The starting design was an antibody Fv modelled against an ABM domain-containing protein from Comamonadaceae, where it sat across a helical stretch and the neighbouring loop and strands. Every structure and binding effect described here was computed rather than measured, and could be mistaken.

Target sequence: MRAVMVRYRVKPEMAAENERLVRAVYAELQAVKPAGLSYQTHKLADGVSFVHVAMYGDGVLESPLPGLTAFKAFTADIKARCDELPVTQELQPIGFFSSLS

Starting design: VH: DVQLQESGPGLVKPSQSLSLTCSVTGYSIDNSYSWSWIRQFPGNKLEWMGYISASGKTYFNPSLKSRFSITRDTSKNQFFLKLNSVTTEDTATYYCTREKPFSSAFDFWGQGTSVTVSS VL: DIQLTQTTSSLSASLGDRVTISCRASQDISDYVNWYQQKPDGTVKLLIYYTSGLHSGVPSRFTASGSGRDYSLAISNLEQEDIATYFCQQGKTEPSTFGGGTKLEIK

Co-folded model of the target and the binder:
């Protein structure tokens, strides 16, 4: 199992647009339900910073996210929306638990 | 296997326009990445000039003001730089590069093409 | 614009040595530092991304660290192929900017 974190800060005037683009990704994810992906996005208390965490199951060599139409729309001009550009960090998974239902 | 290669004239006269082509193989330029031009002046100084995004929108270093433009031809998988009203201060090696959407790093570079602006 | 300063413009070392190349930013860049190798023929390759992340295919004898305004690249067990100029680059804010480069020679 492997995990990736992406973080960035958008321009204040772009925060609503960024959130709209991200929500479209989640709408597509709910329809497609790609296997082997755990994905979450959080907006920080400042209203302009975002953190995405993706986890991929064993045997998932390629992320399914780039194949989503909404994900392509979200990523196409992400740098232009940002005050602090996106950075990707590989994570070492240590644990996972969820009882949300 | 992603490769980028610059092409164009090595000599341009002052006040004319510089035009360069970046040919890309192994990845479509209208997919997820940004495609940048970076130049290196005599004395090693590197300057990021700007990029064209996967959606075809362009973004420029303010230092180049309105002199600089980037266009593309997705059917040939090429993108282009045009720099107007050149002076000898535009003499440099020009690189085309690929930039990841979630990174500030340039992960593939062309070989670079030397351009001299001289009478 | 954020300025990056590499105070050492050139250095000489012997095969097998360890060298360290420094990069100082004009303001806090929050670990948004990448490192590049430019060979004498002009070929440029990404070595390190986001302070310490090793780019695919780069030997593990390349390491990097830092925080805030001060960052460094270290090369262990120097080999002949390490003859190059090394650049730091900040990617926190546009325009992206580069250090002036540090030329490494093997004596």
């Amino acid at each position: 199992m492997r995990a990736v974190m992406v973080r960035y800060r958008v321009k204040p005037e772009m925060a609503a647009e960024n959130e709209r683009l991200v929500r479209a990704v989640y709408a597509e994810l709910q329809a497609v339900k790609p296997a082997g992906l755990s994905y979450q996005t959080h907006k920080l208390a400042d209203g302009v910073s975002f953190v995405h965490v993706a986890m991929y199951g064993d045997g998932v060599l390629e992320s399914p996210l780039p194949g989503l139409t909404a994900f392509k729309a979200f990523t196409a001009d992400i740098k232009a929306r940002c005050d602090e550009l996106p950075v990707t960090q590989e994570l070492q998974p240590i644990g996972f638990f969820s009882s949300l239902s | 296997d992603v490769q980028l290669q610059e092409s164009g004239p090595g000599l341009v006269k002052p006040s004319q326009s510089l035009s360069l082509t970046c040919s890309v193989t192994g990845y479509s330029i209208d997919n997820s990445y940004s495609w940048s031009w970076i130049r290196q002046f005599p004395g090693n100084k590197l300057e990021w000039m700007g990029y064209i995004s996967a959606s075809g929108k362009t973004y420029f270093n303010p230092s180049l003001k309105s002199r600089f433009s980037i266009t593309r031809d997705t059917s040939k998988n090429q993108f282009f730089l045009k720099l107007n009203s050149v002076t000898t201060e535009d003499t440099a090696t020009y690189y085309c590069t690929r930039e990841k959407p979630f990174s500030s790093a340039f992960d593939f570079w062309g070989q670079g093409t030397s351009v001299t602006v001289s009478s | 614009d954020i300025q990056l300063t590499q105070t050492t413009s050139s250095l000489s070392a012997s095969l097998g040595d360890r060298v360290t190349i420094s990069c100082r930013a004009s303001q806090d860049i929050s670990d948004y530092v990448n490192w590049y190798q430019q060979k004498p023929d002009g070929t440029v390759k990404l070595l390190i991304y986001y302070t310490s992340g090793l780019h695919s295919g780069v030997p593990s004898r390349f390491t990097a660290s830092g925080s805030g305004r001060d960052y460094s690249l270290a090369i262990s067990n120097l080999e002949q192929e390490d003859i190059a100029t090394y650049f730091c680059q900040q990617g926190k804010t546009e325009p992206s900017t580069f250090g002036g480069g540090t030329k490494l020679e093997i004596k």

Residues are numbered sequentially along each chain, not by an antibody scheme. Heavy-chain F102, in CDR-H3, lay against the target's V6, F71, F74, T75, I78 and P86 and hydrogen-bonded to T88 through its backbone. Heavy-chain E99 formed a salt bridge with target K79, while heavy-chain S53, S55, K57 and Y59, all in CDR-H2, converged on target D77. Light-chain Y32, Y50 and K92 covered the target's run from E84 to Q89, with Y50 also reaching target R7. Each round was built on, and compared with, the best design so far, called the incumbent.

Round 1 was light-chain G91Y, in CDR-L3: a better binder, by prediction. The tyrosine only grazed target L85, as the glycine had, and the contact changes came elsewhere. Heavy-chain D30 gained a salt bridge and a backbone hydrogen bond to target K72, and heavy-chain N31 settled against target P66. Heavy-chain S53, Y59 and K100 lost contacts with target D77, A80 and K79, respectively. The added bulk may have shifted how the whole Fv sat, bringing CDR-H1 into play. This variant became the incumbent.

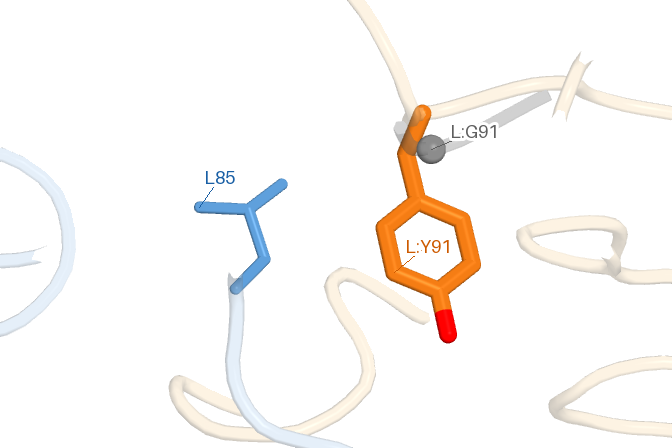
Light-chain G91Y beside target L85, with the old binder laid onto the new pose; in the close-ups the old side chain is gray, the new one orange and the target's residues blue. Throughout, dashed lines are the polar contacts of just the one model drawn; some don't hold up in repeat predictions, and the text doesn't count them.

When heavy-chain Y59F was applied in round 2, predicted binding stayed flat. Removing the hydroxyl from this CDR-H2 tyrosine ended its hydrogen bond to target D77 and left the ring only skimming that residue. The bond was apparently worth little, perhaps because water could serve the aspartate about as well. The incumbent kept its tyrosine.

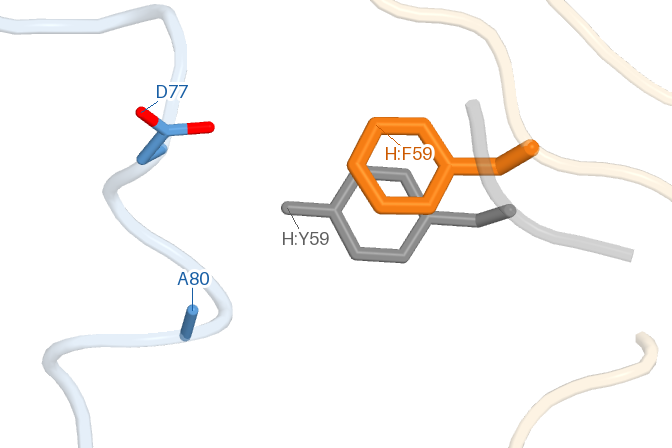
Heavy-chain Y59F with target D77 and A80.

Round 3 assessed heavy-chain S32A, in CDR-H1, and the computed verdict was beneficial. The serine had hydrogen-bonded to the backbone of target P66 and K72. Alanine gave up those side-chain bonds but kept the backbone-to-backbone bond with P66 and the packing against P66, F71 and K72. A hydroxyl must shed water to enter such a largely nonpolar niche, and its bonds may not have repaid that cost. The replacement was carried forward.

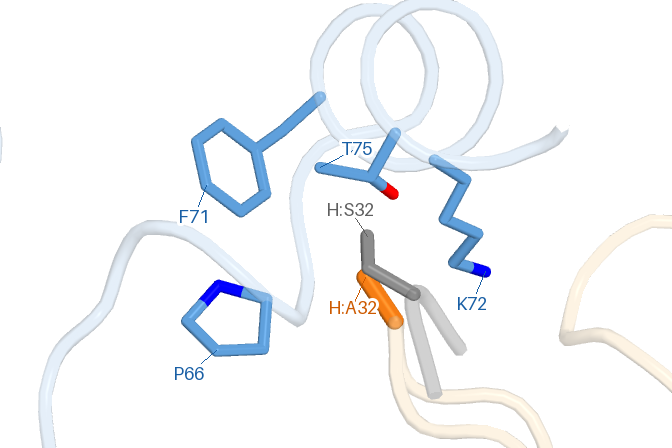
Heavy-chain S32A among target P66, F71, K72 and T75.

Round 4 tried heavy-chain Y27W with light-chain L54W; binding held steady in the model. In CDR-H1, the tryptophan rested on target P66, where the tyrosine had only brushed E62 and P66. In CDR-L2, the leucine's faint contact with target E90 gave way to no lasting contact at all. A salt bridge also appeared between light-chain E94 and target K79. Larger rings at these peripheral positions brought no net benefit as a pair, and neither was kept.

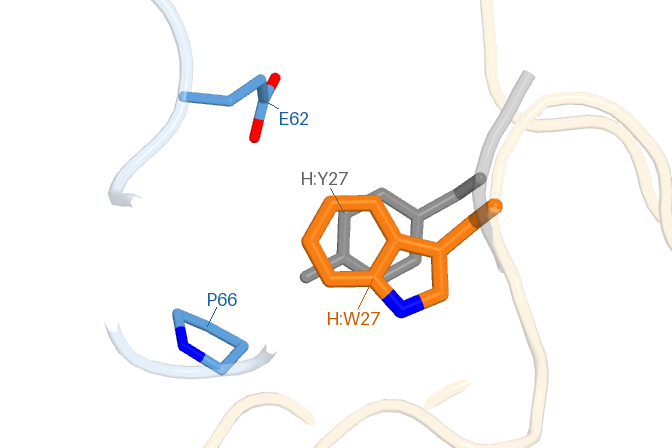
Heavy-chain Y27W near target E62 and P66.

Round 5 was heavy-chain S104L, in CDR-H3: no change in predicted binding. The serine's hydrogen bond to target K79 was exchanged for leucine packing against the same residue. Lysine offers both a charged tip and a long hydrocarbon stem, so the two kinds of contact may have been of similar value. The incumbent stood.

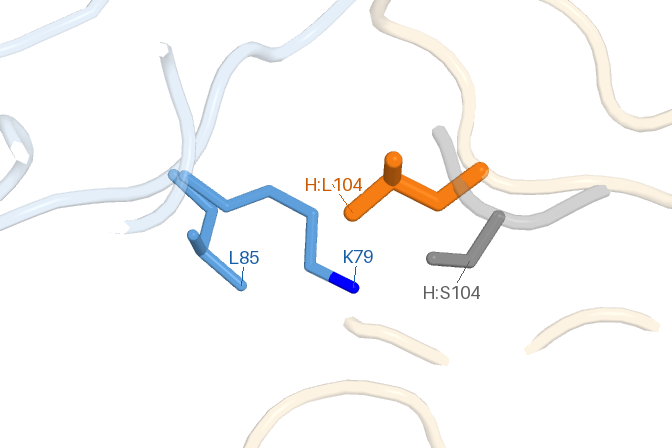
Heavy-chain S104L with target K79 and L85.

With light-chain K92D applied in round 6, predicted binding went down sharply. By then this CDR-L3 lysine was making only marginal contact with target L85. The aspartate made no stable contact, and heavy-chain A54 came away from target K72. These small changes did not explain so large a drop. Charge was a plausible cause, since the lysine had paired with target E84 in the starting design and an aspartate would be repelled by that acidic loop. The lysine stayed.

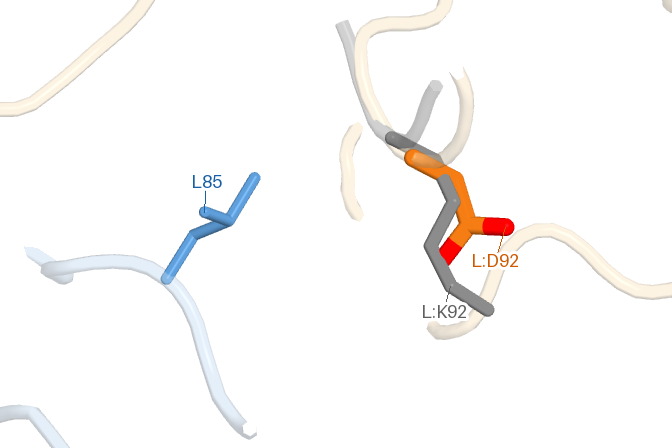
Light-chain K92D near target L85.

Round 7 evaluated heavy-chain S53N, in CDR-H2, and the prediction was favorable. The serine, which had lost its bond to target D77 in round 1, had no consistent partner. Asparagine formed a hydrogen bond to the backbone of target A76. Its longer reach and amide group probably let it span a gap that serine could not. This design took over as the incumbent.

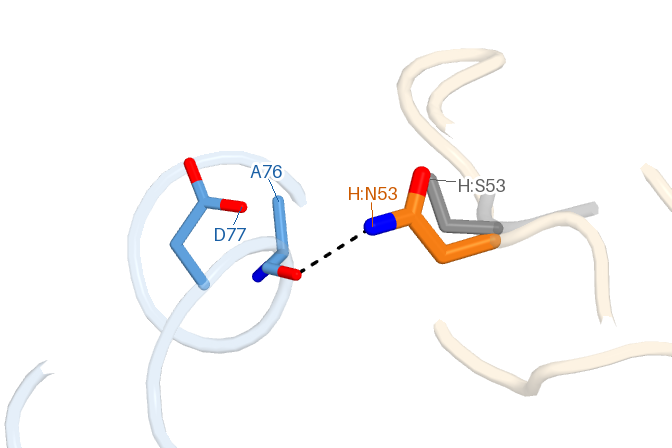
Heavy-chain S53N with target A76 and D77.

Round 8 tried heavy-chain S104L again, on the new incumbent; modelled binding held level. The leucine once more gave up the hydrogen bond to target K79, this time lying against both K79 and L85. Even with the extra nonpolar contact the exchange seemed an even one, and it was not adopted.

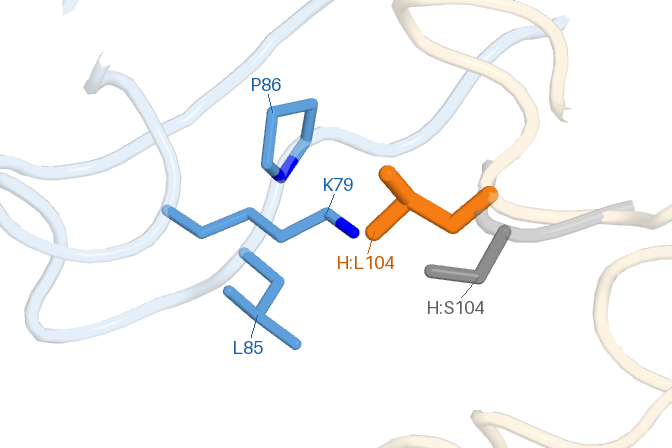
Heavy-chain S104L with target K79, L85 and P86.

Round 9 was heavy-chain A32L: a worse binder, as modelled. Leucine packed against target P66, F71 and T75, but lost the alanine's backbone bond to P66 and its contact with K72. Next door, heavy-chain D30 lost its hold on target K72, and heavy-chain N31 left target P66. New contacts from heavy-chain Y51 and N53 and light-chain Y91 did not make up for this. The larger side chain probably propped CDR-H1 away from the target. Alanine was retained.

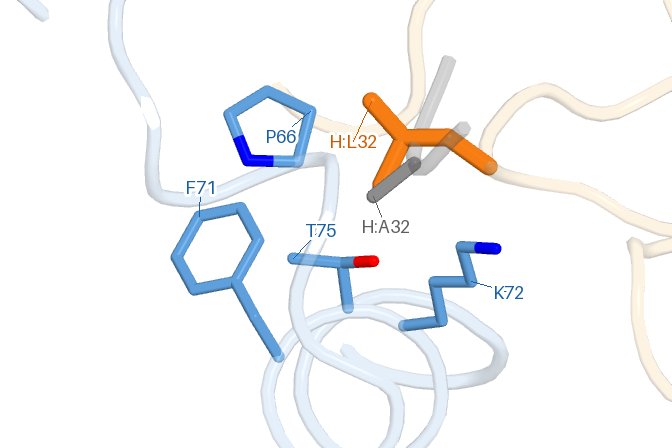
Heavy-chain A32L among target P66, F71, K72 and T75.

When heavy-chain S55L/S104L was applied in round 10, predicted binding went up. In CDR-H2, S55 had scarcely reached target A76, whereas L55 lay against both A76 and K72, a helical face where a methyl group and a lysine stem suit a nonpolar partner. Heavy-chain L104 again traded the hydrogen bond for packing on target K79 and L85. Elsewhere, heavy-chain Y51 met target K79, heavy-chain F102 gained a backbone bond to target T88, and light-chain Y91 closed onto target L85. Because S104L alone had been neutral on this same incumbent, the gain pointed to S55L, either by itself or in cooperation with L104. Both replacements were carried forward.

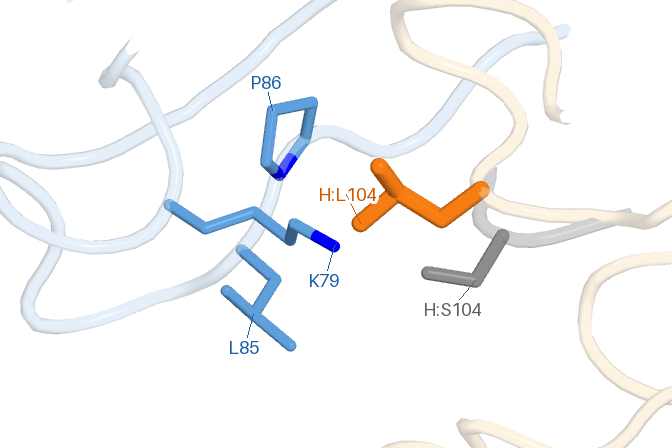
Heavy-chain S104L with target K79, L85 and P86.

Round 11 assessed light-chain S30R, in CDR-L1, and the computed effect was inconsequential. The serine had no lasting contact, and the arginine reached only the fringe of target D83 and E84. The charges were complementary, but no salt bridge formed, perhaps because the flexible side chain remained mostly in solvent. The incumbent was unchanged.

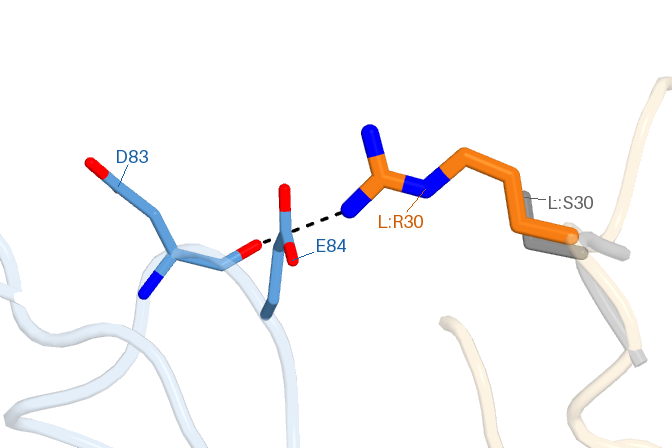
Light-chain S30R near target D83 and E84.

Round 12 tried light-chain S96Y, in CDR-L3; binding held steady, according to the model. Where the serine had made no regular contact, the tyrosine hydrogen-bonded to target K79. However, light-chain E94 lost the salt bridge it was by then making with that lysine. One partner seemed simply to have displaced another, and the replacement was set aside.

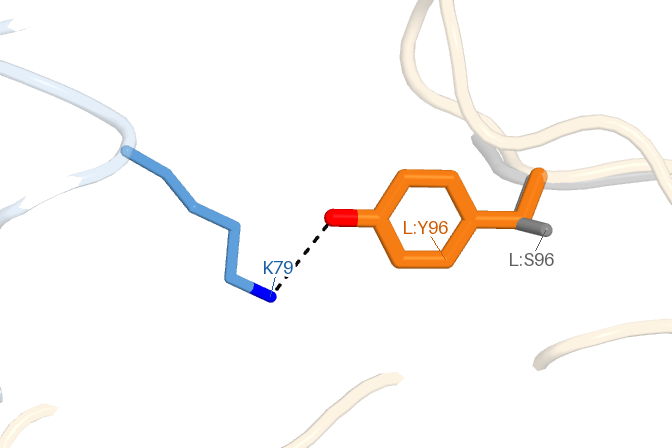
Light-chain S96Y with target K79.

Round 13 was heavy-chain K57R, in CDR-H2: no predicted change in binding. Arginine preserved the salt bridge with target D77 and added some packing against it, while heavy-chain N53 picked up a hydrogen bond to the same aspartate. Either positive side chain appeared sufficient, and more contact with D77 brought nothing further. The incumbent kept its lysine.

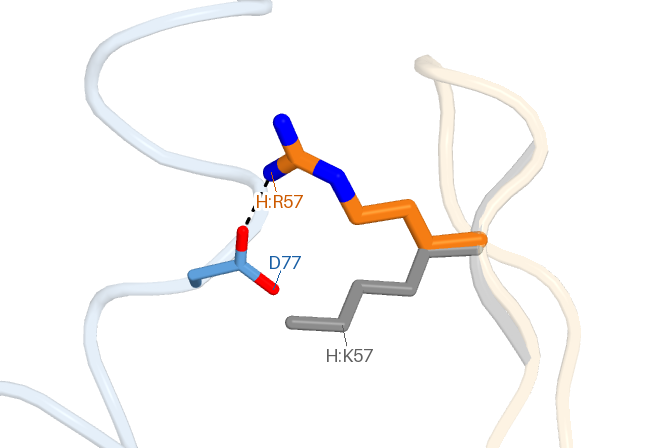
Heavy-chain K57R with target D77.

With heavy-chain A32K/L104I applied in round 14, predicted binding fell steeply. K32 lost the alanine's backbone bond and close packing, and merely grazed target P66 and T75. Heavy-chain N31 and Y33 both left target P66, and the salt bridge from heavy-chain D30 to target K72 broke. Heavy-chain I104 kept contact with target L85 but not K79, and scattered gains elsewhere did not compensate. The two replacements were not tested separately, although the CDR-H1 losses echoed round 9 and suggested that a long, charged side chain fitted poorly beside target K72. Neither was kept.

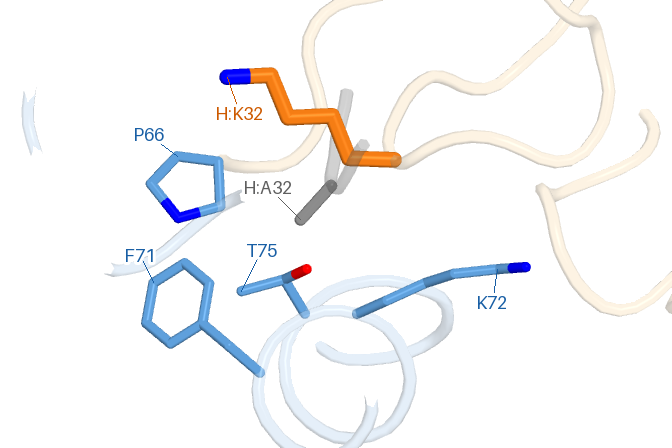
Heavy-chain A32K among target P66, F71, K72 and T75.

Round 15 evaluated heavy-chain A54W, in CDR-H2, and the computed verdict was strongly detrimental. The alanine had rested on target K72. Tryptophan touched more, packing against K72, T75 and A76 and hydrogen-bonding to the K72 backbone, and new contacts appeared with target E62 and E90. But heavy-chain N53 lost both its bond and its packing with target A76, and heavy-chain Y51 left target K79. The bulky ring probably levered its neighbours off the helix. The incumbent remained in place.

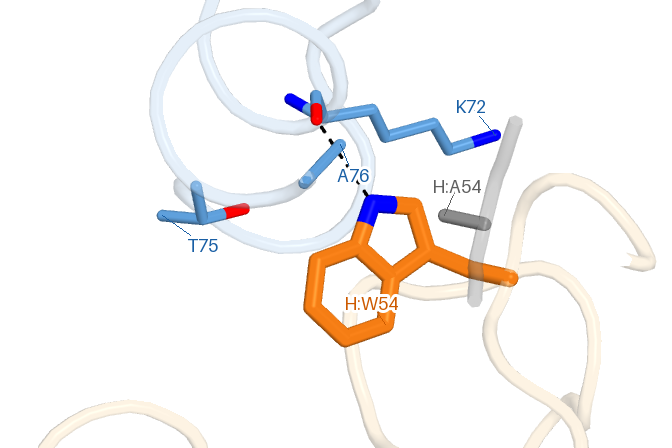
Heavy-chain A54W against target K72, T75 and A76.

Round 16 tried heavy-chain N31G/N53P; binding dropped in the model. Glycine had no side chain to rest on target P66 as N31 had. Proline could not donate the hydrogen bond that N53 had made to target A76, and stayed only loosely in touch with it. Heavy-chain Y51 and light-chain E94 lost their contacts with target K79, and heavy-chain K57 lost its salt bridge with target D77. Either replacement could have contributed, and the pair was discarded.

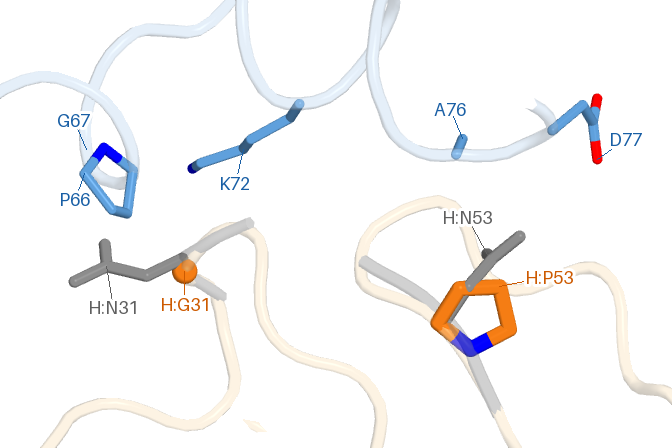
Heavy-chain N31G/N53P with target P66, G67, K72, A76 and D77.

The best design overall was the one from round 10, carrying heavy-chain S32A/S53N/S55L/S104L and light-chain G91Y. It was predicted to bind far better than the start, and its interface was modelled with confidence.

Final design: VH: DVQLQESGPGLVKPSQSLSLTCSVTGYSIDNAYSWSWIRQFPGNKLEWMGYINALGKTYFNPSLKSRFSITRDTSKNQFFLKLNSVTTEDTATYYCTREKPFSLAFDFWGQGTSVTVSS VL: DIQLTQTTSSLSASLGDRVTISCRASQDISDYVNWYQQKPDGTVKLLIYYTSGLHSGVPSRFTASGSGRDYSLAISNLEQEDIATYFCQQYKTEPSTFGGGTKLEIK

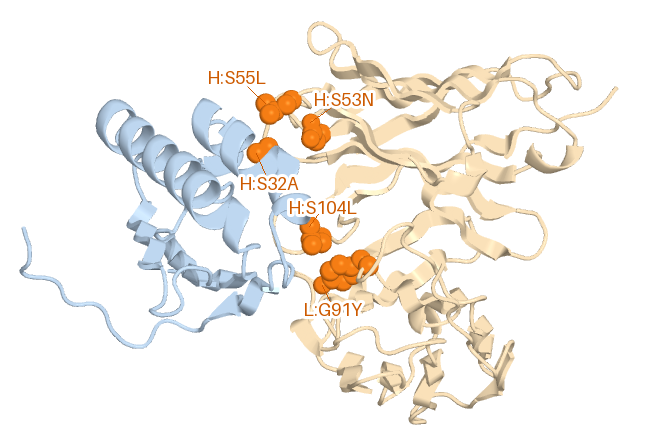
The whole final complex, with the target in pale blue, the binder in pale orange and the side chains that differ from the start as orange spheres.

The predictions favored a binder that lay close along the target's helical surface from P66 to K79 and reached across to L85 through T88. Heavy-chain F102 supplied an aromatic ring to the hydrophobic patch around target F71, F74 and I78, although it was never varied. Close fit appeared to call for alanine at heavy-chain 32 and 54, an amide at heavy-chain 53 to reach the target's A76 backbone, and leucine at heavy-chain 55, tested only together with L104. Tyrosine was preferred to glycine at light-chain 91, beside target L85. Complementary charges accompanied this packing, with heavy-chain D30 facing target K72, heavy-chain E99 and light-chain E94 facing target K79, and lysine or arginine at heavy-chain 57 facing target D77.

The predictions went against bulk at heavy-chain 32 or 54, an acidic side chain at light-chain 92, and the pairing of glycine and proline at heavy-chain 31 and 53. They gave no reward for enlarging peripheral side chains or for further contacts with target D77 or K79 alone. What they favored most consistently was filling gaps while leaving CDR-H1 and CDR-H2 seated against the target.